# Fitting a helical minibinder to the exposed sheet of a PaaI family thioesterase

An exposed β-sheet poses an awkward chemical problem. Greasy patches lie among polar and charged side chains, and a binder that covers them displaces water from groups that then need new partners. The target here was such a surface, with its neighbouring loops, on a PaaI family thioesterase from Actinomycetes. The binder was a helical protein of 76 residues.

Target sequence: MSETQPFADHLGITVDDTTVRVTTTERHANVSGTVHGGLIATLVDMAMGRTVRAQLDDDASAATLQLSLTYLNAAEPGDTLIATAEIGKRGKAVVLLSAEVVTEDGRDIAEAVGTFTITSAG

Starting binder: SLTASEEVEEFGKEAVELAEEINERFIEDLREGAESEEAAAAIEAIEEQLKAQIAQMKEDYKEIAEQARLEEERQQ

Here is the predicted structure of the unmutated complex.
Amino acid sequence: MSETQPFADHLGITVDDTTVRVTTTERHANVSGTVHGGLIATLVDMAMGRTVRAQLDDDASAATLQLSLTYLNAAEPGDTLIATAEIGKRGKAVVLLSAEVVTEDGRDIAEAVGTFTITSAG
Amino acid sequence: SLTASEEVEEFGKEAVELAEEINERFIEDLREGAESEEAAAAIEAIEEQLKAQIAQMKEDYKEIAEQARLEEERQQ
């Protein structure tokens, strides 16, 4: 059984392995009518976090250290956003990742770089 | 092998370089499409914002590495 976070469920975010998706509606829009940048940041953080955790033993954990997003294009309500991440470099304590958010029809919304800490039970 | 503080410094530097590459490509793409003084001014504003983000990112990693170093010293 796959578990999701209550925050993600509230926003309509779904996951498949490490890929993160949301089909946006007006409830995700800011007052200007475009999709909130905070939602996009959430998708990135989740995709990166799931990607890191897929590499860890059960007794290890990971936490976000730093994220940097570059918003390339605005997303509109009705867009389906897909976030994916990949590991660039993995150390003992830190993991470097990149991520992208694209629409289902292929428009580039954002690119990101992030670092996560690893804590082992070890 | 690297300490946690040293990994933060090394990985942070690489993260900054990657973010700079993304930003440079994005700005280059915007400039190729610019056809007015208004568009050019908007692009300069975006570039300035992105440079400020990079500067903040560098400061964040510097502070995080220093805190990790201090914690290592306390555990001695």

All structures were modelled, and every statement about binding is a prediction drawn from the modelled interface rather than a measurement.

The binder's first helix ran from the target's G91–A93 loop, across V94, L96 and V113, to T70 and L72. Its second helix lay against the target's L65, Q66, S68 and T115. In each round, a script edited the working design, meaning the best one so far, and the variant was compared with it. All edits refer to binder positions.

## Round 1: Q53N

Binder Q53, in helix 2, only grazed the target's L69. Shortening it to asparagine made predicted affinity fall.

N53 had no lasting contact with the target, and the binder's L18 also lost its packing against target L96. That distant change may reflect a small shift in how the binder sat. The starting sequence remained the working design.

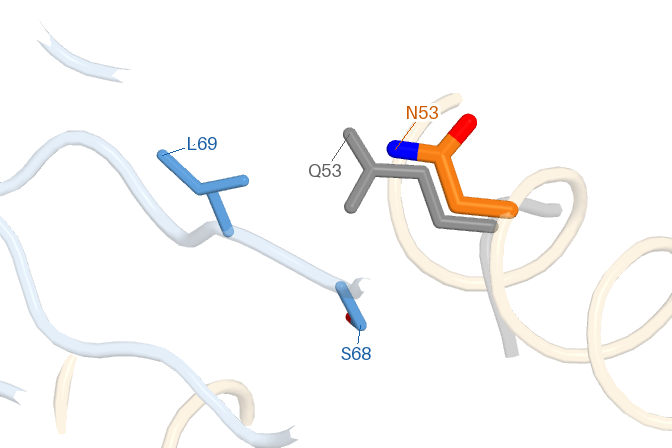
Q53N near target S68 and L69, with the old side chain in gray, the new one in orange and target residues in blue. Each close-up shows one of several predicted models, with close polar atoms joined by dashes; the text follows the consensus of the predictions, so the two can differ.

## Round 2: A15S + Q53N

The same asparagine edit was paired with serine at A15, a helix 1 residue lightly touching the target's L96, V113 and T115. Predicted affinity fell steeply.

S15 brushed those residues plus target Q66 and G114, while N53 again made no stable contact. Because Q53N alone had cost less, the serine probably added to the damage, perhaps by placing a hydroxyl in greasy surroundings without a good partner.

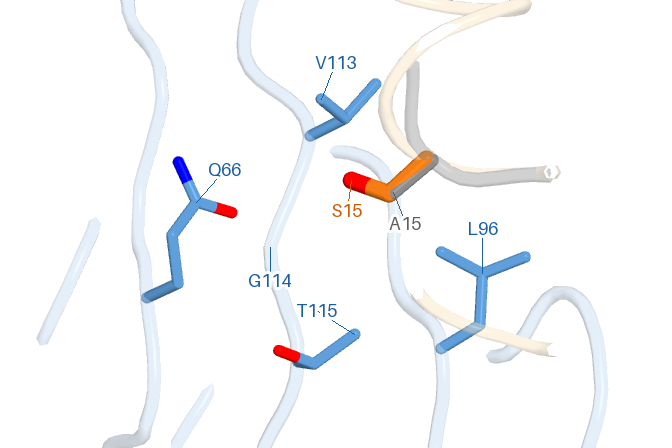
A15S among target Q66, L96, V113, G114 and T115.

## Round 3: F11A + R25D

Both edits were in helix 1. F11 lay against the target's K89, R90, G91 and V94–L96, and R25 formed a salt bridge with target E111. The result was a large fall in predicted affinity.

A11 only skimmed target V94, L96 and T115, and D25 had no persistent partner, although binder Q53 gained a hydrogen bond to target S68. Removing the ring and putting an acid near E111 could each have hurt, and this round could not separate them.

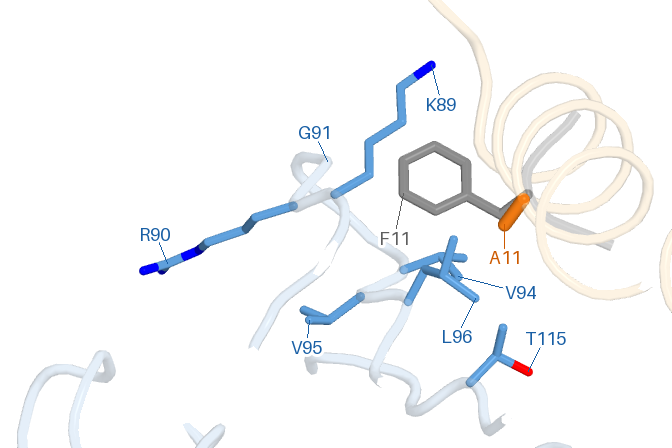
F11A beside target K89, R90, G91, V94, V95, L96 and T115.

## Round 4: E7I

Early in helix 1, E7 nestled against the target's G91–V94 and hydrogen-bonded to the backbone of K92, A93 and V94. With isoleucine there, predicted affinity fell sharply.

The model could no longer place the binder reliably, so there were no new contacts to interpret. A hydrocarbon side chain cannot accept hydrogen bonds, which suggested that the loop had lost an important partner.

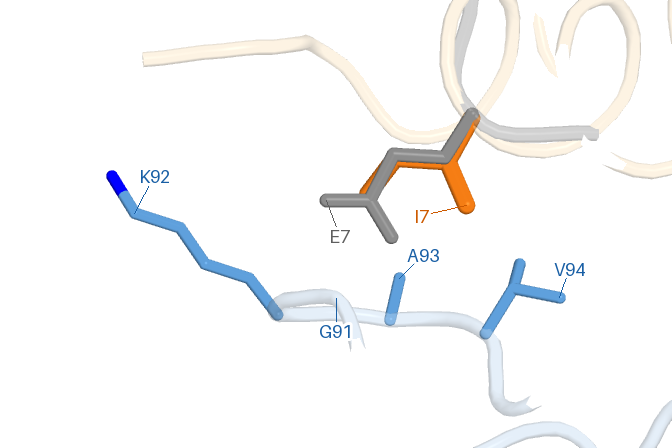
E7I laid onto the earlier design's pose, beside target G91, K92, A93 and V94.

## Round 5: E7Q

This time the glutamate at the target's G91–V94 turn became its neutral amide. Predicted affinity again fell a long way.

Q7 still hydrogen-bonded to the same stretch of backbone and rested against A93 and V94, but no longer packed against G91 or K92. Taken with E7I, this pointed to the carboxylate itself: a charged acceptor generally suits a cluster of backbone NH groups better than an amide does.

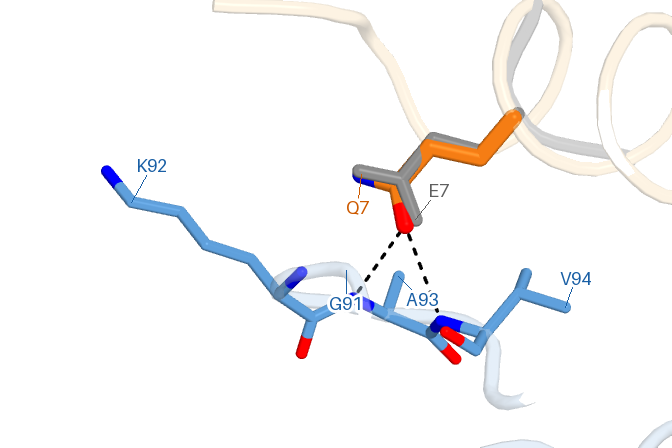
E7Q at the turn formed by target G91, K92, A93 and V94.

## Round 6: R25L + Y61L

Leucines replaced R25, the partner of target E111, and Y61, a helix 2 residue that both packed against and hydrogen-bonded to target Q66 and T115. Predicted affinity fell heavily.

L25 made no consistent contact, and L61 kept only nonpolar contact with Q66. Polar links had disappeared from both helices at once, but neither edit could be blamed individually.

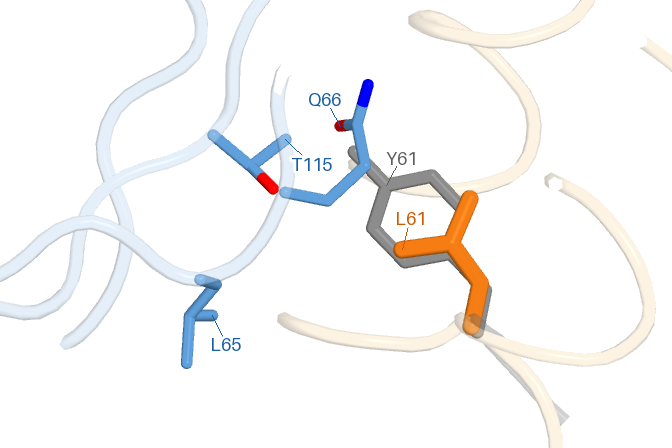
Y61L near target L65, Q66 and T115.

## Round 7: S1V + Y61S

The binder's N-terminal S1, which brushed target K92, became valine, while serine replaced the tyrosine spanning target Q66 and T115. Predicted affinity held about level.

V1 had no regular contact and S61 just reached Q66. Elsewhere, binder V8 settled against target V94, and binder M57 gained a backbone hydrogen bond with Q66. These gains may have offset the missing ring, or the ring may have mattered less than it appeared to. The working design stayed unchanged.

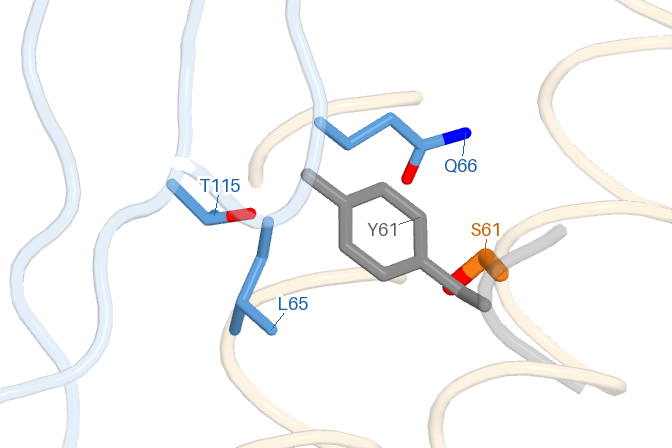
Y61S near target L65, Q66 and T115.

## Round 8: A19E

A19, in helix 1, sat in faint contact with the target's S68 and V113. Glutamate there brought a steep fall in predicted affinity.

This happened even though E19 formed hydrogen bonds to target S68 and T70. Those bonds probably failed to repay the cost of taking a larger, charged group out of water and fitting it against the sheet.

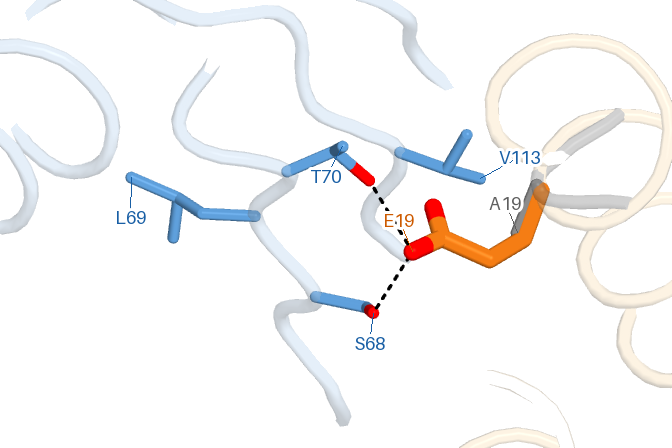
A19E facing target S68, L69, T70 and V113.

## Round 9: E14D + I22R

In helix 1, E14 made a salt bridge with target K89, and I22 leaned on target T70 and E111. Changing them to aspartate and arginine left predicted affinity essentially unmoved.

D14 preserved the salt bridge. R22 gave up T70 but lay along E111 and hydrogen-bonded to the backbone of target A112. Around target Q66, binder D60 gained packing and a hydrogen bond, while M57 lost its packing and Y61 its hydrogen bond. The exchanges seemed to cancel, and the pair was not kept.

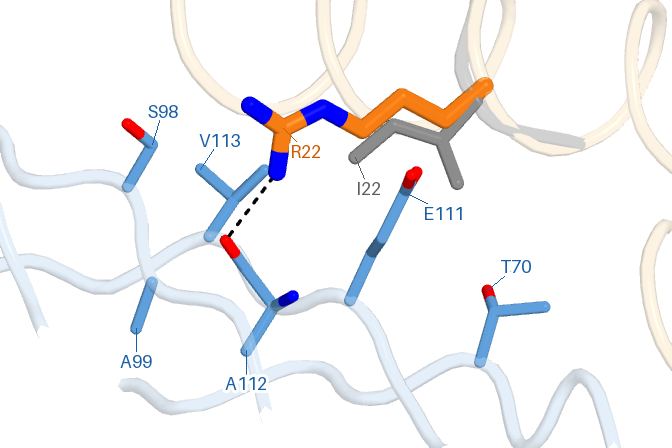
I22R among target T70, S98, A99, E111, A112 and V113.

## Round 10: Y61I

The tyrosine contacting target Q66 and T115 was now changed on its own, to isoleucine. There was no appreciable change in predicted affinity.

I61 made no sustained contact with the target. Together with round 7, this suggested that the tyrosine was dispensable and that losing it was not enough to explain round 6. The working design retained Y61.

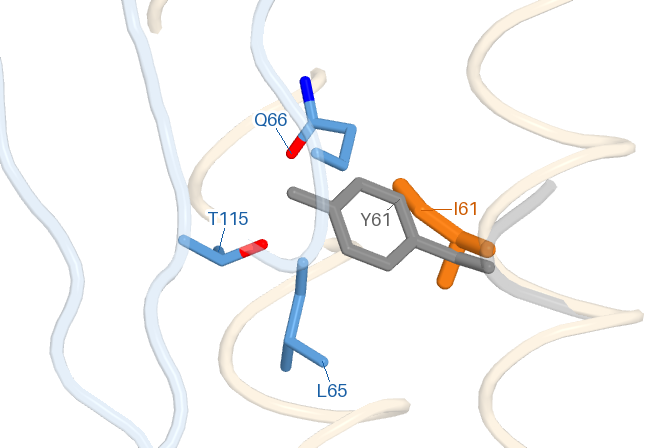
Y61I near target L65, Q66 and T115.

## Round 11: R25H

Histidine replaced the arginine paired with target E111. Predicted affinity stayed about the same.

H25 formed no durable contact, so the salt bridge apparently contributed little, as is common for ion pairs exposed to water. Its loss alone was therefore an unlikely explanation for rounds 3 and 6, though aspartate or leucine might have carried costs of their own. The edit was not adopted.

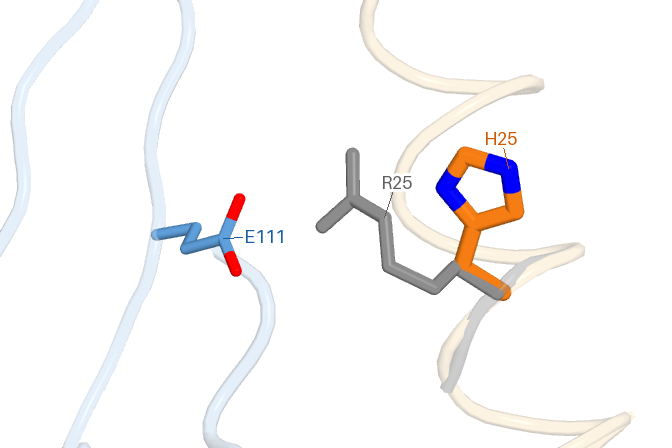
R25H opposite target E111.

## Round 12: R25H + Q53I

The histidine edit, which removed the bridge to target E111, was combined with isoleucine at Q53, on the fringe of target L69. Predicted affinity fell drastically.

No trustworthy binding arrangement emerged. Since R25H alone had been tolerated, suspicion rested on Q53I or the combination. The glutamine's slight contact did not explain why this position seemed so sensitive.

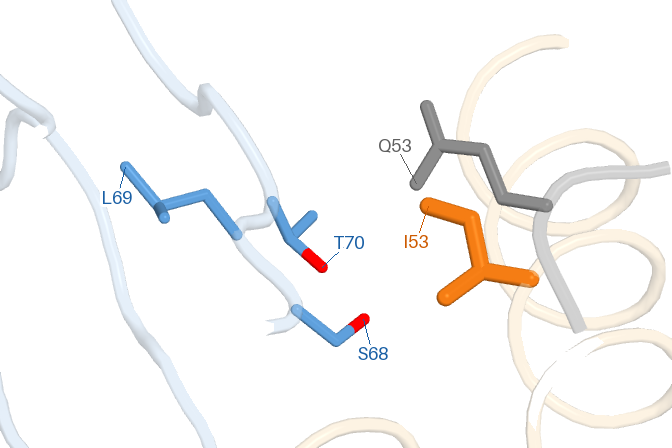
Q53I near target S68, L69 and T70.

## Round 13: V8F + N23Q

Two helix 1 residues grew: V8, which skimmed target L65 and V94, and N23, which hydrogen-bonded to target T70. A large fall in predicted affinity followed.

F8 pressed against target L65, V94 and T117, whereas Q23 lost the hydrogen bond and only grazed T70. The ring may have crowded the interface, the lost bond may have mattered, or both.

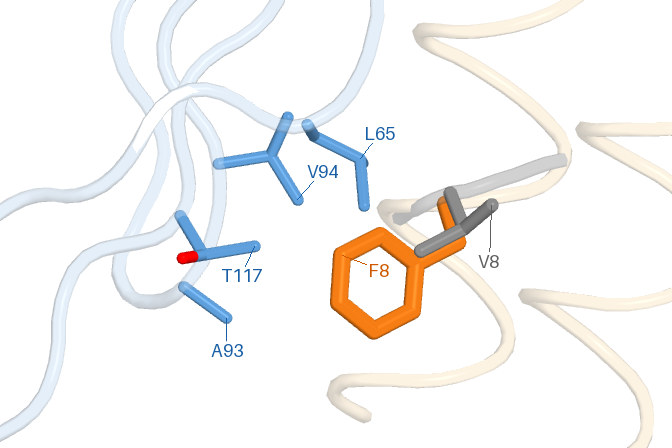
V8F among target L65, A93, V94 and T117.

## Round 14: F11H

Histidine alone replaced the phenylalanine lying across target K89–G91 and V94–L96. Predicted affinity fell by a wide margin.

The binder's position became uncertain in the model. Histidine is aromatic but smaller and much more polar, so this result, consistent with the alanine variant in round 3, suggested that the patch needed a large nonpolar ring.

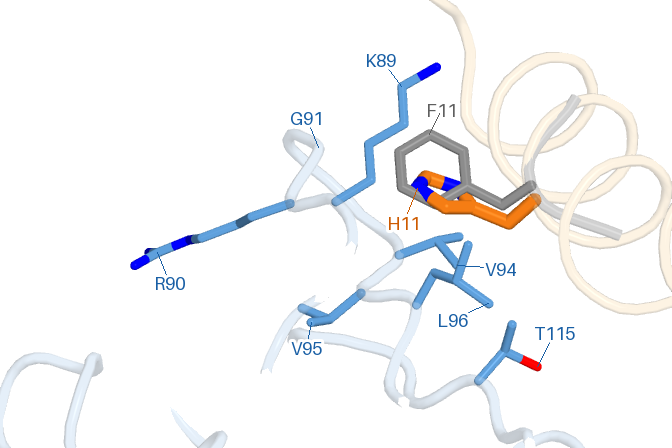
F11H laid onto the earlier design's pose, with target K89, R90, G91, V94, V95, L96 and T115.

## Round 15: N23R + R25L

These edits replaced N23, hydrogen-bonded to target T70, and R25, paired with target E111. Together they made predicted affinity fall severely.

The model found no dependable placement. Arginine may have been too long for the asparagine's niche, which would fit the N23Q variant. However, R25L had also appeared in an earlier steep fall, and neither edit was tested alone.

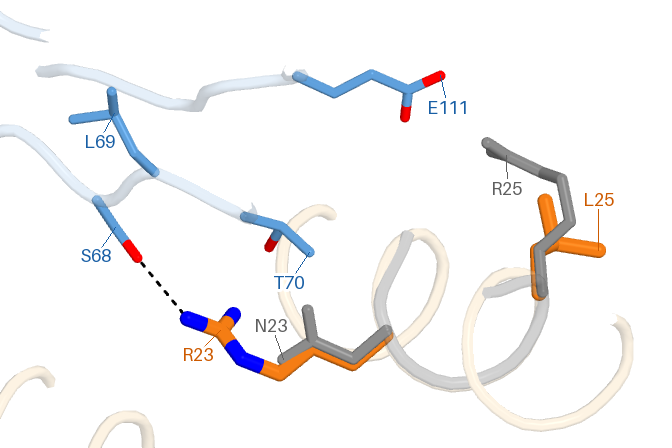
N23R and R25L near target S68, L69, T70 and E111.

## Round 16: F26K + I64L

F26, in helix 1, rested on target T70 and L72, and I64, in helix 2, on target L65. With lysine and leucine in their places, predicted affinity rose.

K26 stayed against L72 and added a hydrogen bond to the backbone of target Y71. L64 maintained contact with L65, which binder V8 now packed against too. Lysine plausibly suited this edge by offering a greasy stem and a polar tip, but the credit belonged to the pair. Both edits entered the working design.

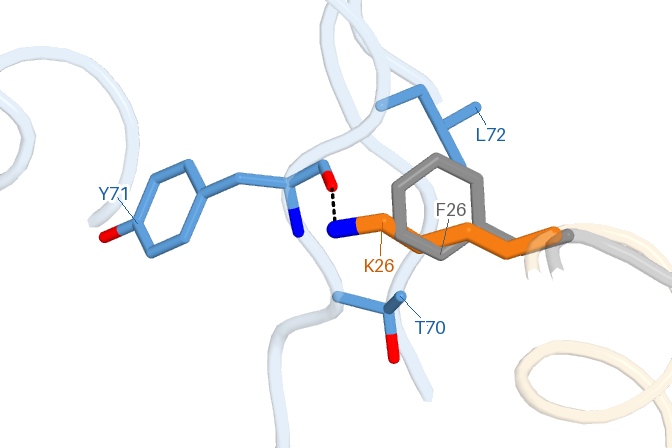
F26K beside target T70, Y71 and L72.

## Round 17: A19T

On the new working design, threonine replaced the alanine lightly touching target S68 and V113. Predicted affinity rose further.

T19 brushed target S68, T70 and V113, and binder E14 gained packing against target L96. Unlike glutamate, threonine is compact and uncharged, so it may have filled spare room at little cost, although its light contacts left the reason uncertain. A19T was carried forward.

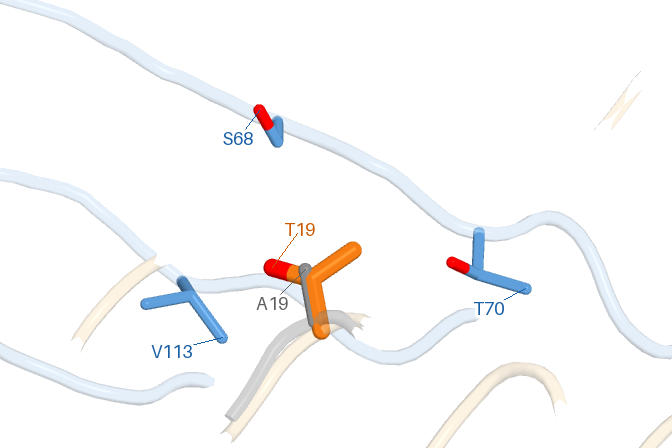
A19T facing target S68, T70 and V113.

## Round 18: I22L

The isoleucine resting against target T70 and E111 became its isomer, leucine. Predicted affinity fell sharply.

L22 retained E111 but lost T70. Packing also disappeared between binder K26 and target L72, and between binder L64 and target Q66. Moving the side chain's branch may have unsettled the wider fit. R22 had also lost T70 in round 9 without a net penalty, but it had gained a backbone hydrogen bond that leucine could not supply. The working design kept I22.

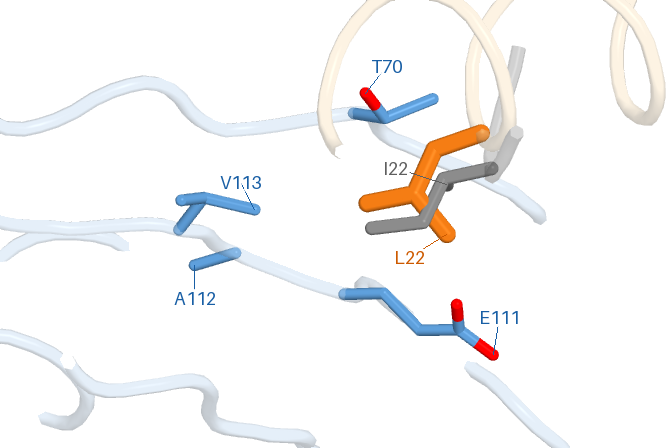
I22L near target T70, E111, A112 and V113.

## What this target wants from a binder

The best design carried A19T + F26K + I64L, with higher predicted affinity than the start and a confidently modelled interface.

Final binder: SLTASEEVEEFGKEAVELTEEINERKIEDLREGAESEEAAAAIEAIEEQLKAQIAQMKEDYKELAEQARLEEERQQ

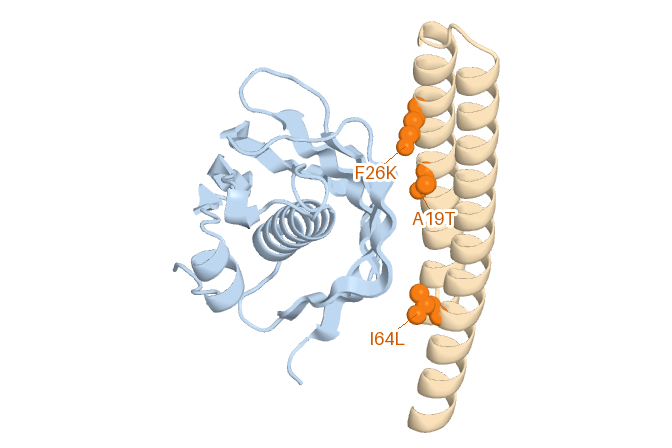
The final complex, with the target in pale blue, the binder in pale orange and side chains that differ from the start as orange spheres.

The predictions favored two anchors on binder helix 1: a carboxylate at position 7 for the target's K92–V94 backbone, and a large nonpolar ring at 11 over the V94–L96 patch. Along the sheet, they favored alanine over serine at 15, compact uncharged threonine at 19, and isoleucine over leucine at 22.

Lysine at binder position 26, reaching target Y71 and L72, was favored jointly with leucine at 64 against target L65. Acids at 10 and 14 paired with target K89, though their necessity went untested. V8, N23 and Q53 looked safest left alone, with the evidence for the first two coming only from combined edits. Binder R25 and Y61 each tolerated some replacements despite their convincing contacts.

The predictions argued against neutralizing position 7, making 11 smaller or more polar, and pushing a long acidic side chain into the sheet at 19, even when it gained hydrogen bonds.